# Reshaping a minibinder against a jujube Replication protein A domain

The target was the Replication protein A 70 kDa DNA-binding subunit B/D first OB fold domain-containing protein from Ziziphus jujuba: MVREVKLIKDIQAQQRGWTVKVVIIEKAMPRVSKSSPNKYQRLILADEEGNKIQATIYGGDIHIFRDTLIIGKNYYISNAWVKEIGAQYQIVQNNLQWTINGRTIVEEVTGDSEIIVPAVYNFVPFSRLHTYIDSLSHVDTT

The starting design was a helical minibinder of 78 residues: SPEDEEAEKEMFEESAKALKVKDKLMEKNPGKVPPSIKERMRRALGLGDDAAVVEFAANFDEELADEFMKLLKEALSQ

The two are predicted to dock like this:
Amino acid sequence: MVREVKLIKDIQAQQRGWTVKVVIIEKAMPRVSKSSPNKYQRLILADEEGNKIQATIYGGDIHIFRDTLIIGKNYYISNAWVKEIGAQYQIVQNNLQWTINGRTIVEEVTGDSEIIVPAVYNFVPFSRLHTYIDSLSHVDTT
Amino acid sequence: SPEDEEAEKEMFEESAKALKVKDKLMEKNPGKVPPSIKERMRRALGLGDDAAVVEFAANFDEELADEFMKLLKEALSQ
């Protein structure tokens, strides 16, 4: 099968039949909705030109991708749902969000075409970290 | 599904509240936070990554960090 690989910037809202090569920049722990027993898990993805997009996995689909979509690794992603979001909801410079669901095809990239994205973090003194973390929301693990 | 739509709405609303706190605080404190830290904080807040938020807030001076965390807790706690 011949596969045309597009960039994040080339994908339009509600567009189908696309494949994009991405690196996983961020994969948050799943969170539980206050209003229902549903979970959601957010991600940030980037392509080889550095275009970024936010993505979300909901409910039972989180389990499907539990052992894939690993930070720093590269994937071909197809058939995620693409929708526009308002400026107030944008966490990267992109007015679109992808929803990753049971129909989404995720295939790990091997070989020379890996995207490299450096990350730098500063560490917090332990005493201050402990103080602030307890005051924020809980995280659903396992 | 209707349950996923409800979770999505809550997710977006909480994320937007957190980002608004950051934006207002940064507007009142120009030049206090490097652009790269602002960008990474935006992503951490949007993702709800509490540990990352705290880690990046440590790059603020202590008074700014304390104010930020107080305002954030107030905005997200109901």

At the site, the binder's first helix lay along the target's Ser33 to Asn38 loop and across Tyr40, Tyr58, Ile85 and Tyr89. Its second helix met target Arg42, Ile44 and Ile91, while the third and fourth reached the target's C-terminal stretch.

All structures and outcomes were computed by scoring modelled interfaces, and none was measured. Each step made substitutions in the binder and compared the result with the running best.

## 1. Glu14Ser and Asp50Phe

This pair came out behind the start in the prediction. Binder Glu14 had only grazed the target, and serine made no steady contact. Phe50 still rested on target Leu136 but lacked aspartate's hydrogen bond to the Ser137 backbone. That loss, or the loss of packing on target Val124, may have been the cost.

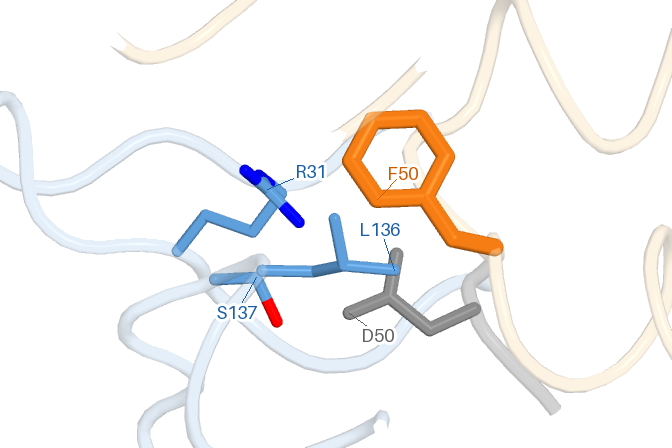
Asp50Phe is shown near target Arg31, Leu136 and Ser137, with the old side chain gray, the new one orange and target residues blue. Each close-up shows one of several predicted models, with close polar atoms joined by dashes; the description keeps to bonds found in a majority of the models.

## 2. Glu6Tyr and Glu55Asp

Predicted affinity fell. Binder position 6 stayed marginal, but Glu55 had packed on target Tyr121, Asn122 and Val124 and hydrogen-bonded to the Asn122 backbone. Aspartate, a carbon shorter, merely brushed target Ser127, so lost reach may have contributed.

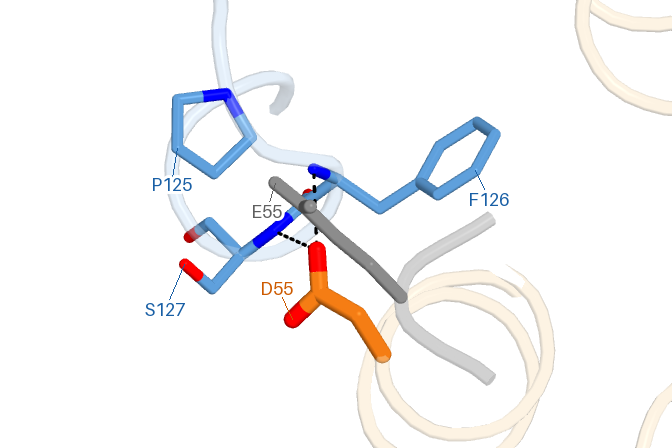
Glu55Asp is shown near target Pro125, Phe126 and Ser127, with the old binder laid onto the new pose.

## 3. Glu3Asp and Lys38Gly

The modelled interface improved, and both substitutions were carried forward. Binder residue 3 moved its backbone hydrogen bond from target Asn38 to Ser36 and now packed on Pro37. Binder position 38 made no steady contact before or after. The helix tip may have sat better against the loop, though glycine could have helped indirectly.

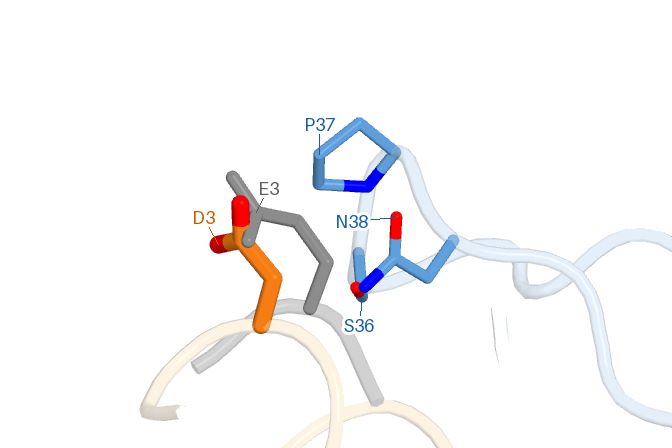
Glu3Asp is shown beside target Ser36, Pro37 and Asn38.

## 4. Glu8Lys, Arg42Glu and Glu55Met

This variant was far inferior by the score and had no reliable pose. Binder Glu8 had hydrogen-bonded to target Tyr58 and Gln97 and formed a salt bridge with Lys83, so lysine would face a like charge. Binder Arg42 had donated a hydrogen bond to the target's Gln90 backbone, which glutamate could not do. Binder Glu55 was by now peripheral.

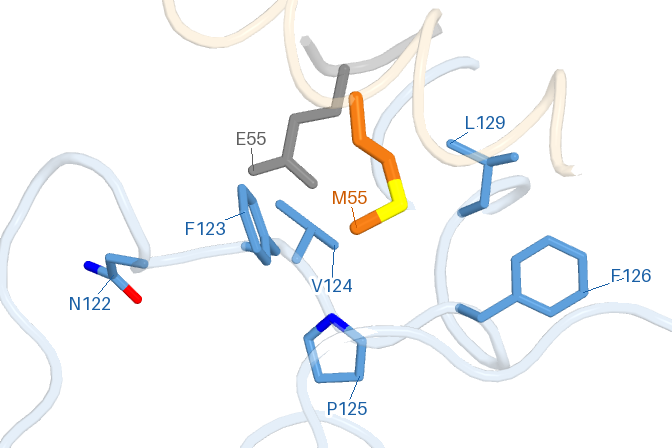
Glu55Met is shown near target Asn122, Val124 and Phe126.

## 5. Met11Arg, Arg40Met and Glu62Ile

Predicted affinity fell sharply, and the binder could not be placed with confidence. Its Met11 had nestled against target Tyr40, Arg42 and Thr56, where arginine would bring positive charge beside another arginine. Binder Arg40 had also packed on target Val120, whereas Glu62 hardly touched the target.

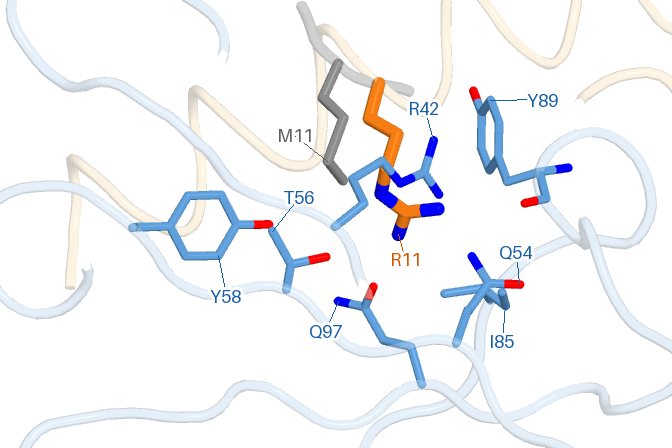
Met11Arg is shown near target Arg42, Thr56 and Tyr58, with the variant laid onto the earlier pose.

## 6. Glu8Phe, Met11Leu and Phe12Leu

The trio came out far behind in the prediction, with no dependable pose. Phenylalanine could not supply binder Glu8's polar bonds, and leucine branched where Met11 was slender. Binder Phe12 had covered target Ile85, Tyr89 and Gln97, a patch leucine would probably fill less well. The blame could not be divided.

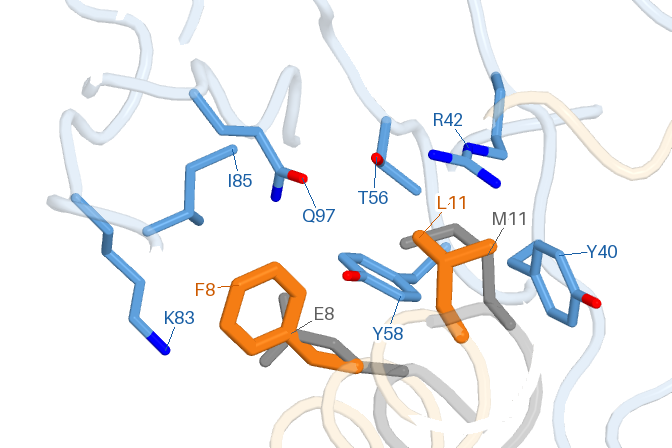
Glu8Phe and Met11Leu are shown among target Tyr40, Arg42, Tyr58 and Lys83.

## 7. Ala7Leu, Glu8Arg and Leu19Tyr

The modelled interface deteriorated badly, leaving no convincing pose. Arginine again put positive charge opposite target Lys83. Binder Ala7 had sat lightly against target Tyr40, Tyr58 and the serine-rich loop, perhaps with little room for leucine. Binder Leu19 had only skimmed target Gln88, Gln90 and Ile91.

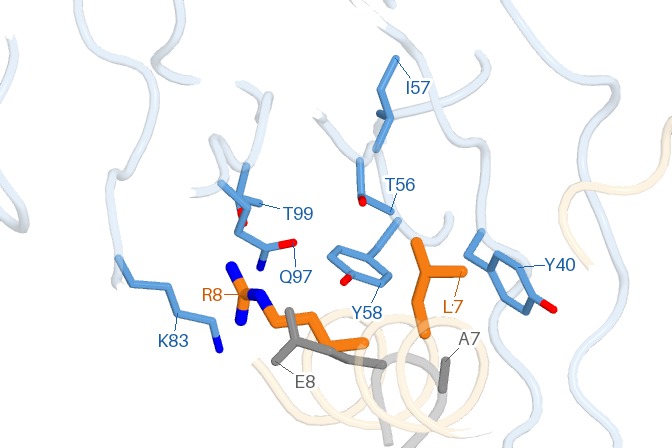
Glu8Arg and Ala7Leu are shown near target Tyr40, Tyr58 and Lys83, with the variant laid onto the earlier pose.

## 8. Met11Lys and Glu62Phe

By the score this pair was far inferior, and its placement was uncertain. Binder Glu62 had been marginal, making position 11 the likelier cause. Lysine is flexible like methionine, but would carry a charge into the packing site beside target Arg42.

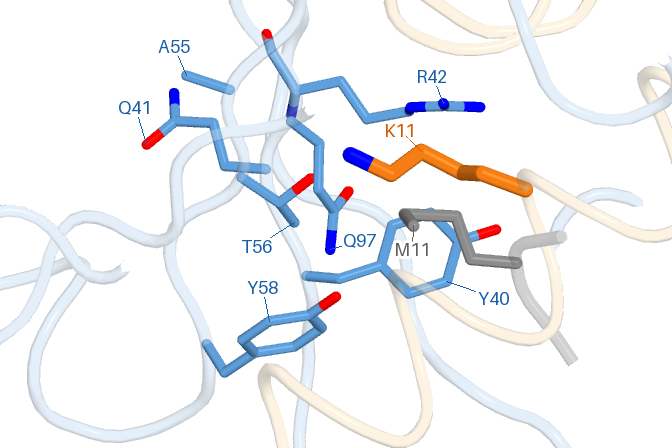
Met11Lys is shown near target Tyr40, Arg42 and Thr56, with the variant laid onto the earlier pose.

## 9. Ser1Lys and Leu76Ile

Predicted affinity dropped steeply. Binder Ser1 had grazed target Asn38 and Leu76 had packed on Val139, and neither replacement held a steady contact. Binder Asp3 also left target Pro37. These modest changes did not explain so large a fall.

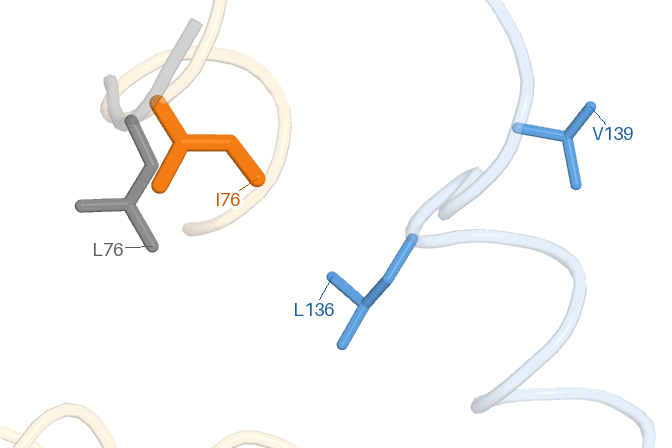
Leu76Ile is shown near target Leu136 and Val139.

## 10. Ala7Leu, Glu8Lys and Asp61Leu

These substitutions landed far behind in the prediction, without a trustworthy pose. Binder Asp61 had scarcely met target Arg128. The other changes echoed step 7, adding bulk near target Tyr58 and a positive charge near Lys83, and either could have unseated the first helix.

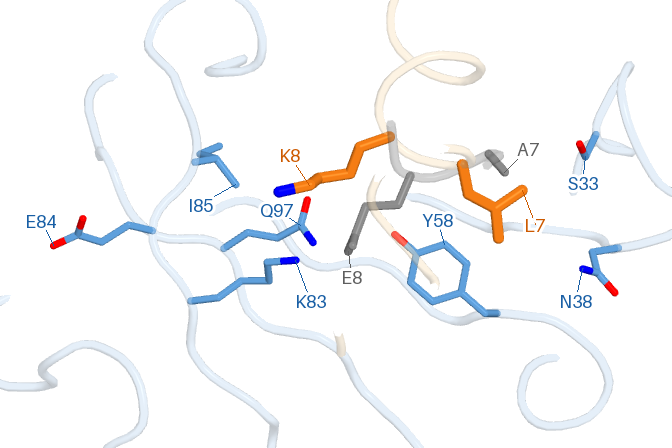
Glu8Lys and Ala7Leu are shown near target Asn38, Tyr58, Lys83 and Gln97.

## 11. Ser15Thr, Asp49Asn and Phe56Leu

Predicted affinity rose, and this became the running best. Binder Thr15 kept serine's hydrogen bond to target Arg42 and added packing on Tyr89, plausibly through its extra methyl group. Neighbouring binder Ala16 gained contact with target Gln88. Asn49 and Leu56 made no steady target contact, so threonine was the likeliest contributor, though it was not tested alone.

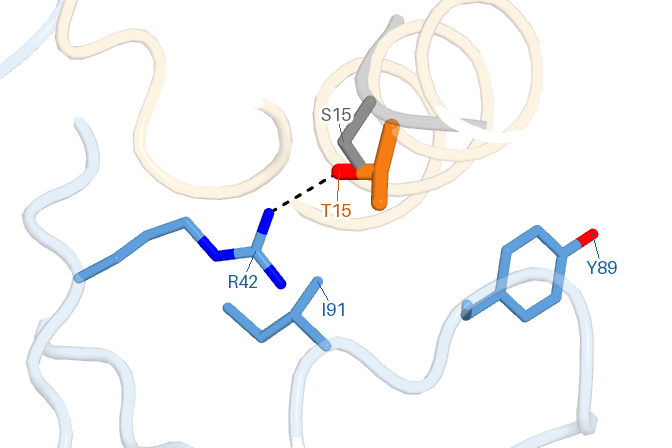
Ser15Thr is shown with target Arg42, Tyr89 and Ile91.

## 12. Met11Phe and Ala65Phe

The modelled interface deteriorated severely, and no credible pose emerged. Binder Ala65 had lain at the fringe, near target Arg128 and Tyr132. At position 11 even an uncharged ring failed to preserve the pose, suggesting that the space among target Tyr40, Arg42 and Thr56 selected for shape as well as hydrophobicity.

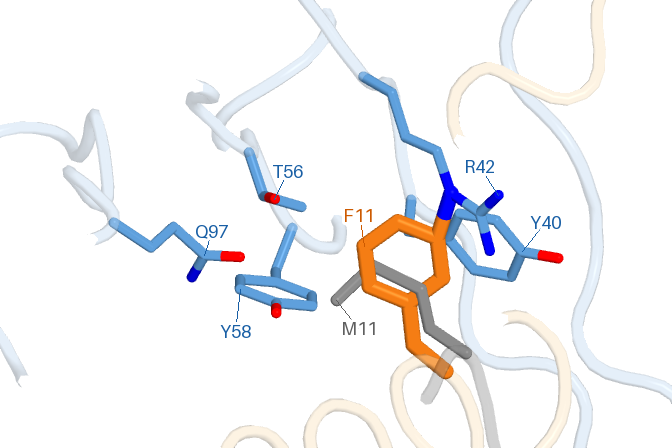
Met11Phe is shown among target Tyr40, Arg42, Thr56 and Tyr58.

## 13. Glu10Pro, Phe12Asn and Leu19Val

The result was far inferior by the score, with the pose unresolved. Binder Glu10 had hydrogen-bonded to target Ser33 and Ser35 and to the loop's backbone. Proline could not do this and tends to break helices. Asparagine removed binder Phe12's aromatic surface, while Leu19 had been only an edge contact.

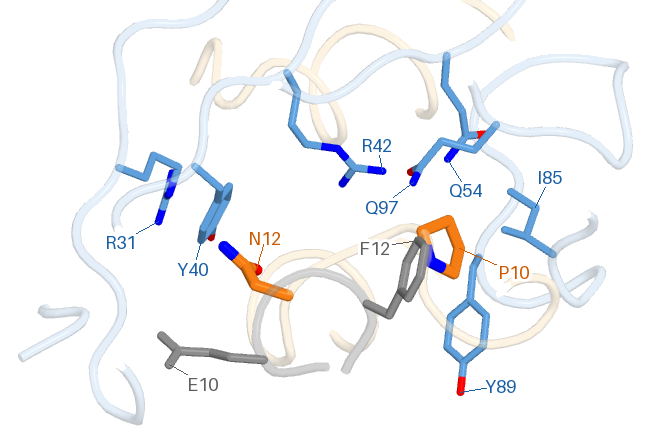
Glu10Pro and Phe12Asn are shown near target Tyr40, Ile85 and Tyr89, with the variant laid onto the earlier pose.

## 14. Asp3Glu and Ala57Leu

This pair came out behind in the prediction. Binder Glu3 kept aspartate's contacts with target Ser36, Pro37 and Asn38, so those contacts did not require the shorter side chain. Binder Leu57 gained packing on target Tyr132, but binder Arg42 lost its bond to the Gln90 backbone, a possible reason for the decline.

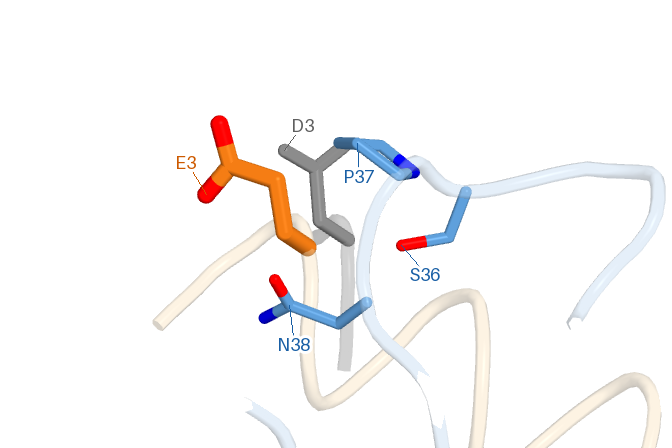
Asp3Glu is shown beside target Ser36, Pro37 and Asn38.

## 15. Glu8Phe and Val54Tyr

Predicted affinity fell, and the pose shifted. Binder Phe8 still packed on target Tyr58 but gave up the hydrogen bonds to Tyr58 and Gln97 and the salt bridge to Lys83. Packing alone apparently did not replace them, although binder Tyr54 also lost valine's contacts with target Tyr132 and Ile133.

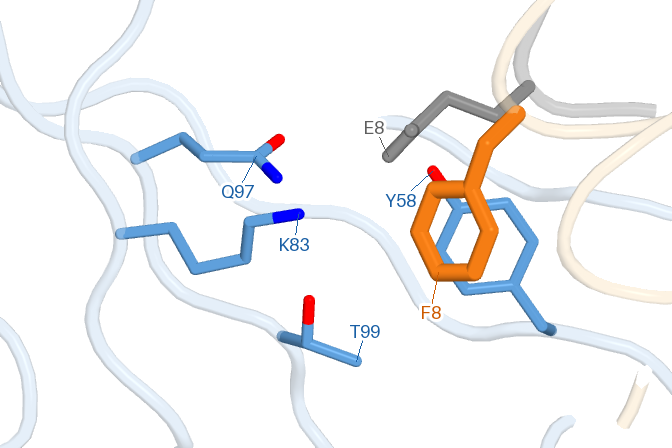
Glu8Phe is shown with target Tyr58, Lys83, Gln97 and Thr99.

## 16. Leu47Tyr, Asp50Glu and Val53Met

The variant was far inferior by the score. Binder Tyr47 kept leucine's packing on target Glu26, Ala28, Arg42, Ile44 and Ile91, and even added hydrogen bonds to the target backbone. Binder positions 50 and 53 made little or no contact. Binder Arg42 again lost target Gln90, but the contacts did not account for the size of the drop.

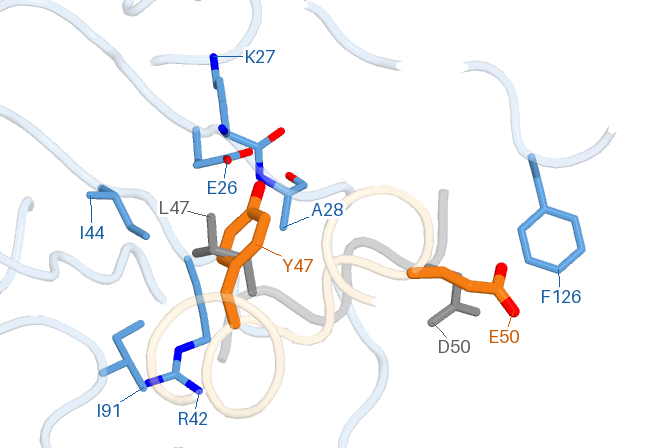
Leu47Tyr and Asp50Glu are shown near target Glu26, Ala28, Ile91 and Phe126.

## 17. Glu6Ala, Lys22Tyr and Val54Lys

The modelled interface improved, and all three substitutions were kept. Binder Ala6 retained glutamate's contact with target Ser35, Glu10 gained packing there, and Arg43 formed a salt bridge with target Glu26. Binder Tyr22 made no steady contact, and Lys54 gave up target Tyr132 and Ile133. That packing therefore looked dispensable, pointing back to Glu8Phe as the likelier problem in step 15.

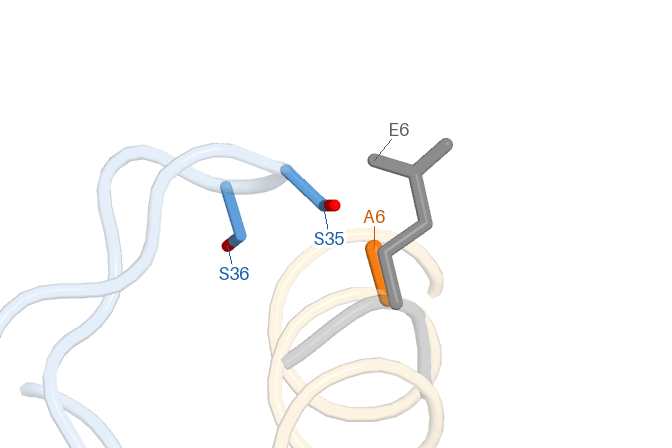
Glu6Ala is shown beside target Ser35 and Ser36.

## 18. Glu8Ser, Phe12Leu and Leu47Lys

Predicted affinity fell a long way, and the binder moved. Its Ser8 still bonded to target Tyr58 but missed Lys83 and Gln97, and its Leu12 held only Tyr89. Binder Lys47 formed a salt bridge with target Glu26 while losing Arg42 and Ile91. The new charge pair apparently could not offset these losses.

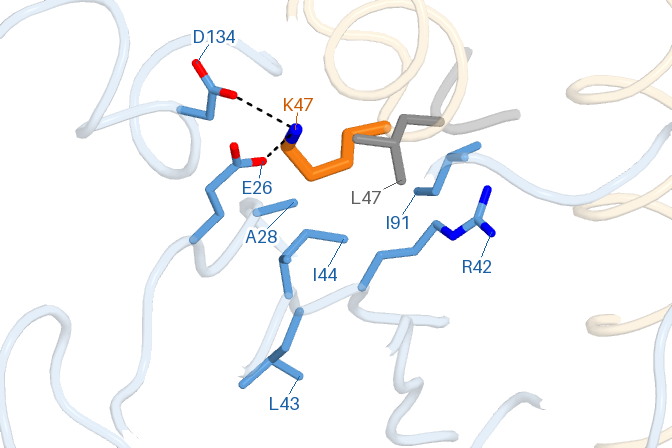
Leu47Lys is shown with target Glu26, Ala28, Arg42 and Ile91.

## 19. Asp4Glu and Leu47Ser

This pair came out far behind in the prediction, in a shifted pose. Binder Glu4 kept target Tyr58 but lost aspartate's hydrogen bond to Asn38. Binder Ser47 touched only target Arg42, abandoning Glu26, Ala28 and Ile91, probably because it was too small to span them.

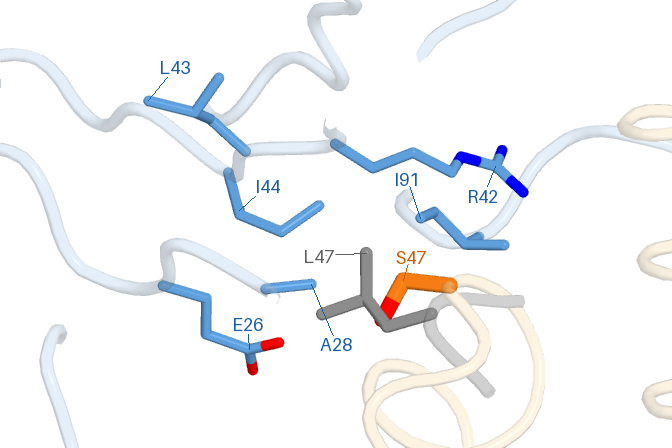
Leu47Ser is shown with target Glu26, Ala28, Arg42 and Ile91.

## What the target wanted

The best design came from step 17 and carried the substitutions of steps 3, 11 and 17: SPDDEAAEKEMFEETAKALKVYDKLMEKNPGKVPPSIGERMRRALGLGNDAAVKELAANFDEELADEFMKLLKEALSQ

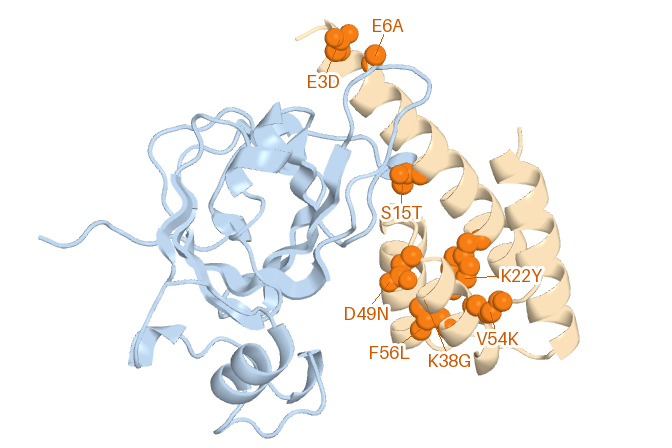
The final complex is shown with the target pale blue, the binder pale orange and the side chains that differ from the start as orange spheres.

This design was far superior to the start by the score, with a confidently modelled interface carried by its first two helices. Because substitutions always came in groups, the preferences at single positions remained inferences.

On the binder's first helix, the predictions favored glutamate at 8 for target Tyr58, Lys83 and Gln97, and glutamate at 10 for the serine-rich loop, with Asp3 and Asp4 holding that loop's end. They favored slender, uncharged methionine at 11, an aromatic ring at 12 over target Ile85 and Tyr89, and threonine at 15 to link target Arg42 and Tyr89.

On the second helix, they favored a medium-sized hydrophobic side chain, leucine, at 47, with arginines at 42 and 43 reaching the target's Gln90 backbone and Glu26. Steady contact with the target's C-terminal stretch was not needed in the best model.

The predictions argued against positive charge at binder positions 8 and 11, extra bulk at 7, proline at 10 and smaller side chains at 12. They also disfavored trading away the fit of Met11 or Leu47, even when a replacement at 47 offered new polar bonds.